Q: Which surface of the bacterial ribosomal protein uL11 does this nanobody cover?

Target: MAKSVVAKVKLLVVGGQASAAPPVGPALGQHQVNIGDFIRRFNEATKDLKGTDVGVILTIYNDKSYDMIVKGPPVSVLLKQAAGVAKGSGVPNREKVGKVTKAQVREIVQKKKNFLNARDEEHAMRIVEGTARNMGINIVS

Starting nanobody: QVQLVESGGGLVQAGGSLRLSCAASGFTISSLFDAWYRQAPGKEREWVAAIYGEDGGTKYADSVKGRFTISRDNAKNTVYLQMNSLKPEDTAVYYCYVQNKDPYWGQGTQVTVSA

A: It covers the target's loop at A20, A21 and P22, the helical stretch from G25 to Q30, and the segment from Q32 to I35. Numbering runs sequentially along each chain, with no antibody scheme. All structures and binding effects here are computed, not measured.

Q: Is the binder replacement S31->G, in CDR1, favourable or unfavourable?

A: Unfavourable, by prediction. Neither residue keeps steady contact with the target, so contacts don't explain it. Glycine may make the loop too flexible.

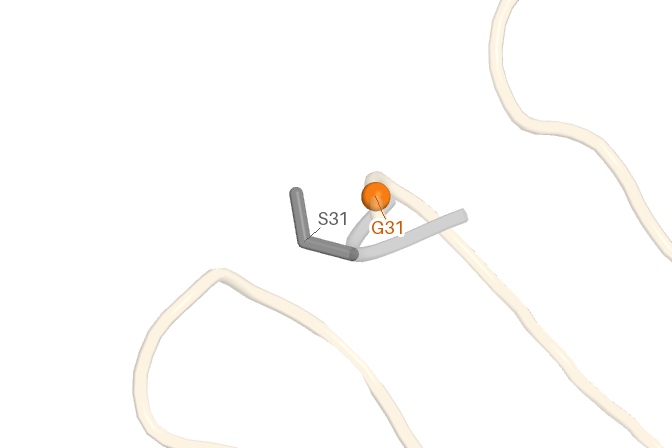
S31->G, with no target residue near enough to draw; close-ups show old side chains in gray, new ones in orange and target residues in blue. These views use one predicted model apiece and draw its polar contacts as dashes; some don't hold up in repeat predictions, and the text doesn't count them.

Q: Does L32->S, next door, favour or disfavour binding?

A: It strongly disfavours predicted binding. Leucine rests against the target's A20 and I35, whereas the serine variant cannot be placed reliably. A small polar side chain probably covers that nonpolar patch poorly.

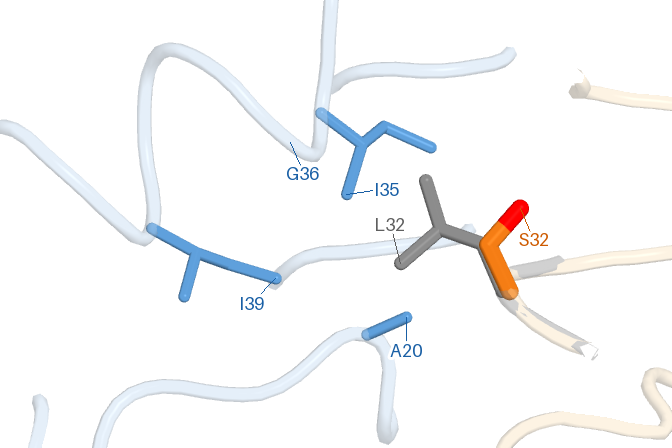
L32->S laid onto the earlier pose, near target A20 and I35.

Q: Would a variant with F33->Y, Y52->F and P103->L bind better or worse?

A: Worse, as modelled, and in a different pose. In CDR1, Y33 keeps phenylalanine's contacts with the target's A20, G25, P26 and I35 and adds a hydrogen bond to the A20 backbone. CDR2 residue 52 moves from the target's A20, A21 and P22 to A20, I35 and I39, while CDR3 residue 103 trades Q32 for Q30. No single replacement can be blamed.

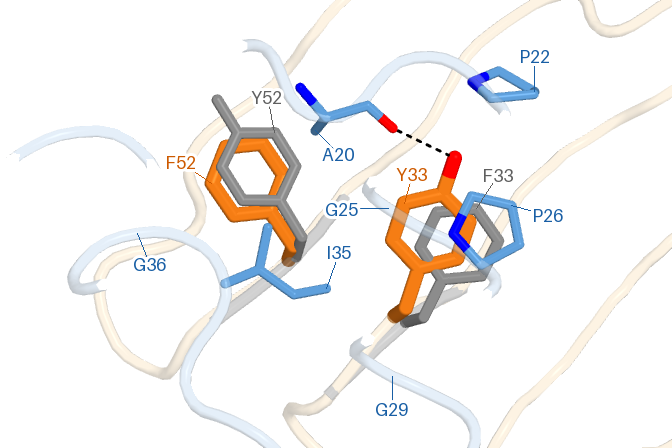
F33->Y and Y52->F, with the old binder laid onto the new pose, near target A20, P22, P26 and I35.

Q: Is the L32->I variant predicted to be the better binder?

A: No, it is predicted worse. Isoleucine keeps the target's I35 but loses A20. It is just as nonpolar as leucine, so its branching nearer the backbone may be what matters here.

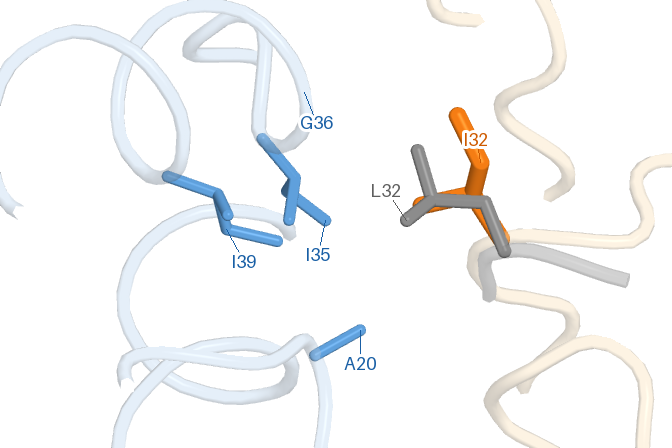
L32->I beside target A20 and I35.

Q: Are F33->Y, Y52->L and Q99->D together favourable?

A: The prediction is unfavourable. Y33 keeps the same neighbours, but L52 loses the target's P22. In CDR3, Q99 lies against the target's N34 and I35 and hydrogen-bonds to the V33 and I35 backbone. The shorter aspartate bonds to the I35 and G36 backbone and gives up that packing. The binder's R45 also loses its backbone hydrogen bond to target Q30. Any of these could contribute.

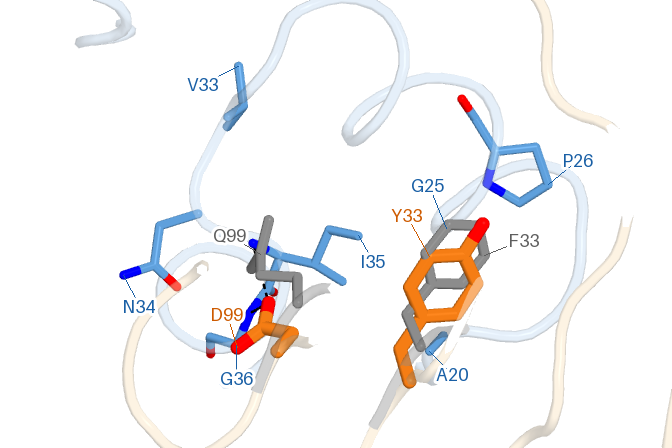
F33->Y and Q99->D near target P26 and V33 through G36.

Q: Does P103->Y favour or disfavour binding?

A: It favours binding in the prediction, and this variant becomes the best design so far. Both residues touch the target's Q32. Tyrosine's broad ring plausibly covers the glutamine better, though removing proline may also relax CDR3.

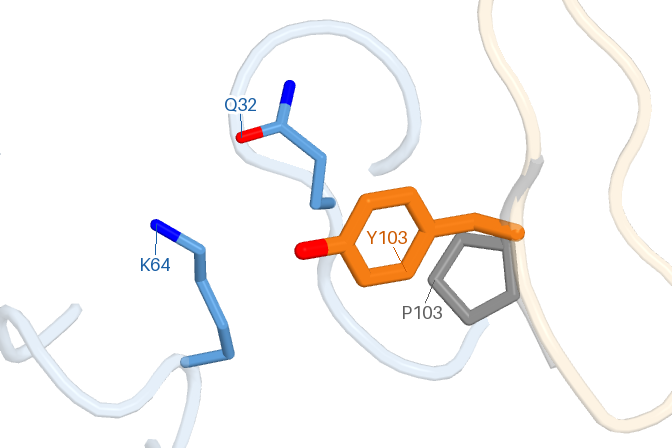
P103->Y near target Q32 and K64.

Q: With Y103 carried forward, would the K59->H variant hold the target more or less tightly?

A: Less tightly; expected binding drops. Histidine at this CDR2 position touches the target's P22, as lysine does, but the binder's Y52 loses its own contact with that proline. The two rings may compete for space.

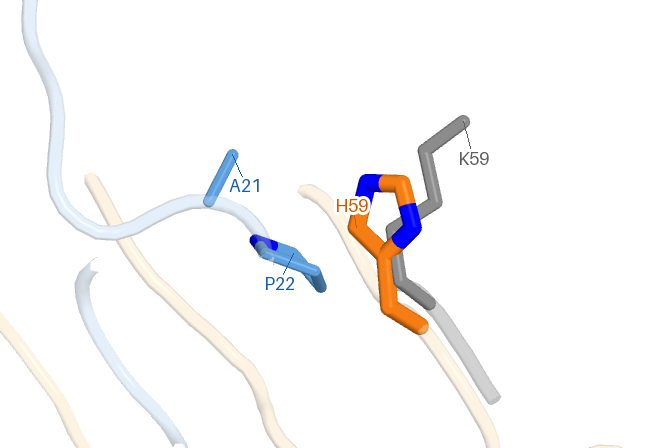
K59->H beside target A21 and P22.

Q: Is Y97->M, in CDR3, predicted to give a better binder?

A: No, a far worse one is predicted. Tyrosine lies over the target's G29, and with methionine no dependable pose emerges. Glycine leaves the helix backbone exposed, which may suit a flat ring better than a flexible chain.

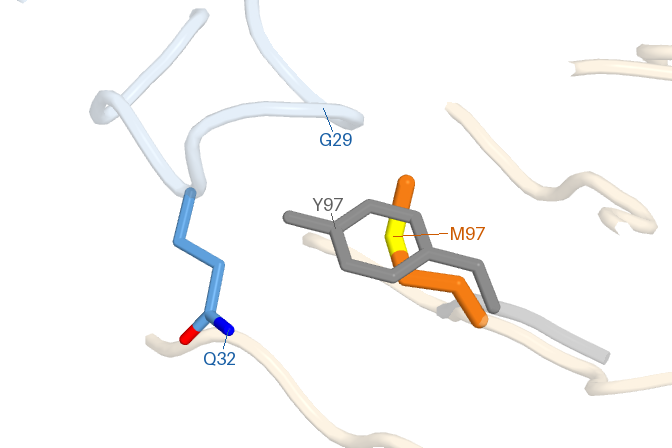
Y97->M near target G29 and Q32.

Q: Is combining L32->I, K59->H and K101->S favourable or unfavourable?

A: It is computed to be very unfavourable. I32 only grazes the target's A20, I35 and G36, although H59 reaches A21 as well as P22. CDR3 residue 101 just brushes target N34 before and after, and the binder's R45 loses its backbone bond to Q30. The interface seems looser, but the replacements' shares cannot be separated.

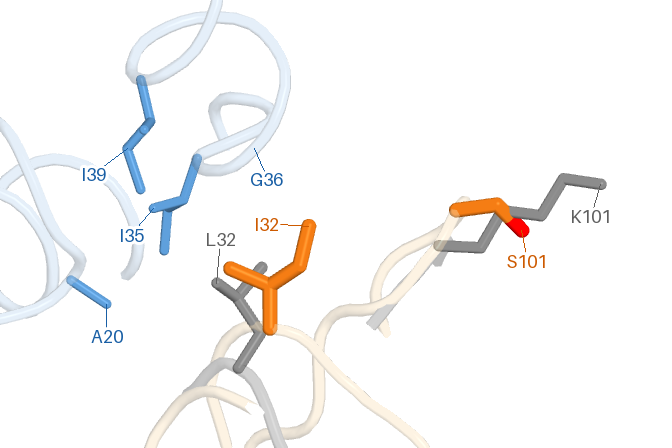
L32->I and K101->S, with target A20, I35, G36 and I39.

Q: Do L32->I, Y52->T and K59->H together favour binding?

A: They favour predicted binding, and all three join Y103 in the best design so far. I32 touches only the target's I35, T52 keeps only A20, and H59 covers A21 and P22. L32->I and K59->H each fare worse alone, so context evidently matters. The small threonine may leave histidine room against the loop, but Y52->T is not tried alone, so credit belongs to the combination.

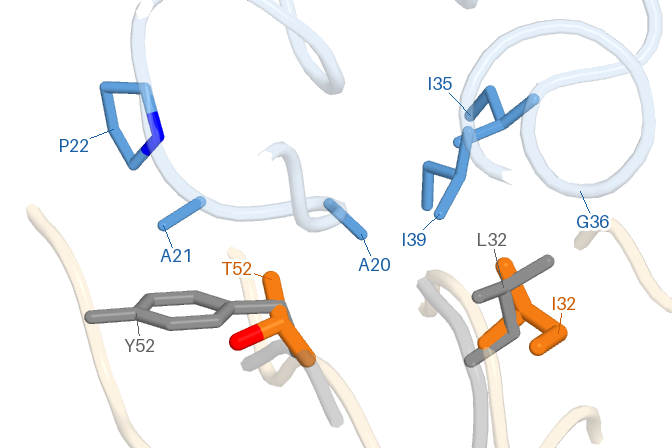
L32->I and Y52->T near target A20, A21, P22 and I35.

Q: On that background, would Y97->W bind better or worse?

A: Much worse, according to the prediction. Tryptophan keeps the target's G29 and adds Q32, and the binder's Y37 gains packing against P26. Meanwhile the binder's Q99 swaps its hydrogen bond to the V33 backbone for one to N34. The larger ring may push its neighbours out of place despite the added contacts.

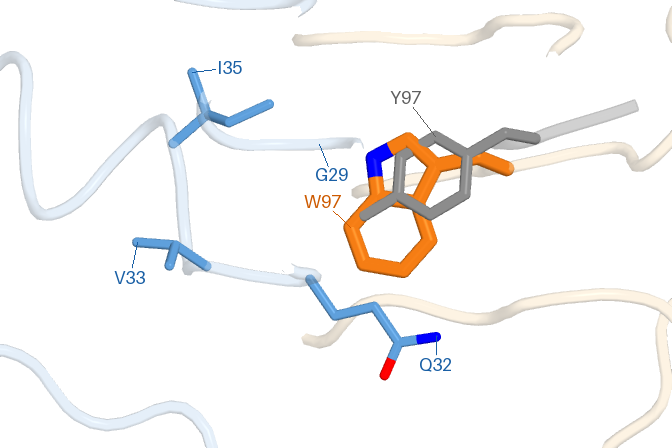
Y97->W among target G29, Q32, V33 and I35.

Q: Is the Y97->L variant predicted to be better?

A: No, it is predicted far worse. Leucine still touches the target's G29, but the binder's I32 loses I35. Taken with methionine and tryptophan, this suggests that the site wants tyrosine's particular size and shape, beyond mere hydrophobicity or aromaticity.

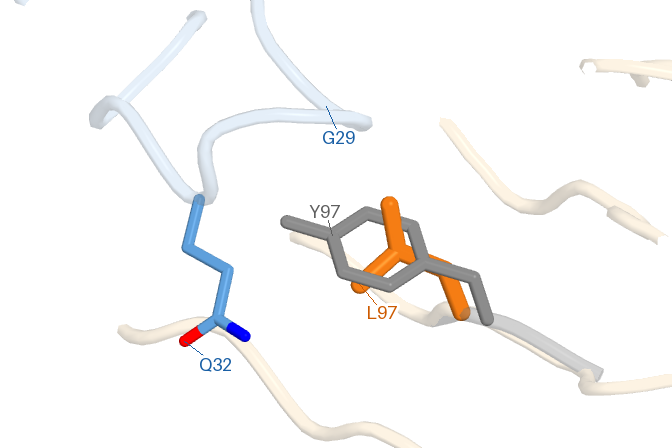
Y97->L near target G29 and Q32.

Q: Are I32->V, F33->K and T52->Y favourable as a set?

A: They are predicted to be strongly unfavourable. The outgoing residues cover the target's A20, G25, P26 and I35, and the variant has no trustworthy pose to compare. Lysine's charge on that nonpolar patch is a plausible cause, but the smaller valine or bulkier tyrosine could also matter.

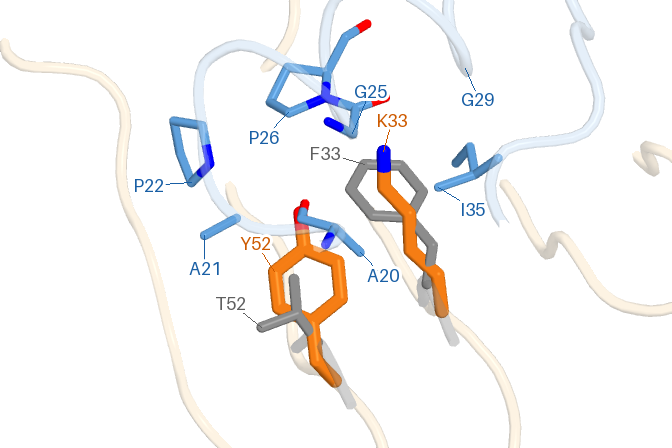
F33->K and T52->Y laid onto the earlier pose, near target A20, P22, P26 and I35.

Q: Does F33->Y alone favour or disfavour binding?

A: It does neither; predicted binding is about the same, and F33 stays. Tyrosine keeps the target's G25, P26 and I35, loses A20 and hydrogen-bonds to the G25 backbone. The binder's R45 also gains packing against Q30. The new bond may only repay the cost of burying a hydroxyl.

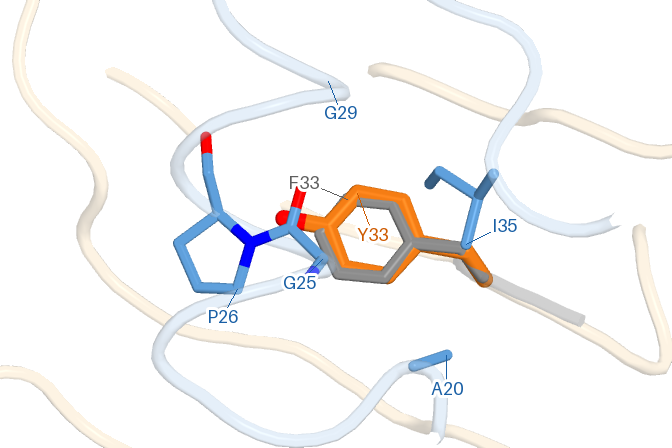
F33->Y near target A20, G25, P26 and I35.

Q: Would F33->W bind better or worse than the best design so far?

A: Far worse, as computed. Tryptophan meets the same target residues as phenylalanine, and the binder's Y103 gains a hydrogen bond to Q32, so the contacts don't explain the drop. The double ring may be too bulky for a site that accepts phenylalanine and tyrosine.

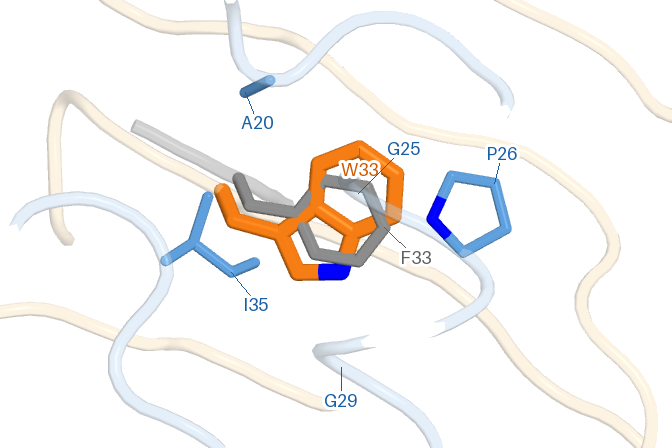
F33->W near target A20, G25, P26 and I35.

Q: Which design is best overall?

A: The one carrying L32->I, Y52->T, K59->H and P103->Y. It is predicted to bind far better than the start, with moderate confidence in its modelled interface.

Final nanobody: QVQLVESGGGLVQAGGSLRLSCAASGFTISSIFDAWYRQAPGKEREWVAAITGEDGGTHYADSVKGRFTISRDNAKNTVYLQMNSLKPEDTAVYYCYVQNKDYYWGQGTQVTVSA

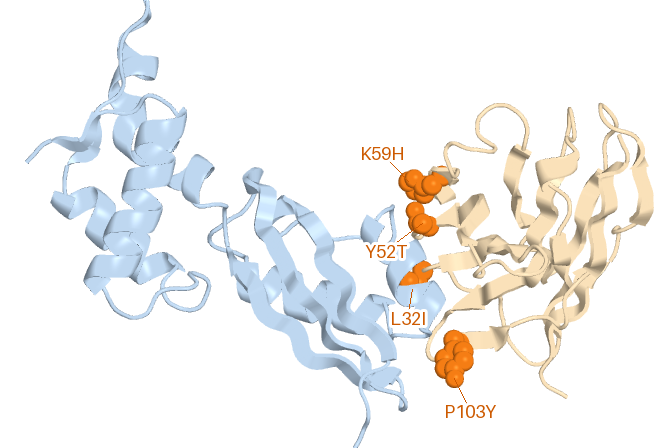
The final complex, with the target pale blue, the binder pale orange and side chains that differ from the start as orange spheres.

Q: What does this target want from a binder?

A: The predictions favour nonpolar cover for the target's A20, G25, P26 and I35, with phenylalanine or tyrosine at binder position 33 and a branched hydrophobic residue at 32. They favour tyrosine at 97 over target G29 and at 103 against Q32. I32 and H59 are favoured as a set with the small T52, with histidine covering target A21 and P22.

The best model also keeps the binder's Q99 bonded to the V33 and I35 backbone. In the framework, Y37 bonds to the P26 and Q30 backbone, R45's backbone bonds to Q30, and W47 rests on P22 and P26, though no variant tests those binder residues.

The predictions argue against glycine at binder position 31, serine at 32, tryptophan at 33, and methionine, leucine or tryptophan at 97. Here a well-fitting side chain appears to count for more than extra bulk or an added hydrogen bond.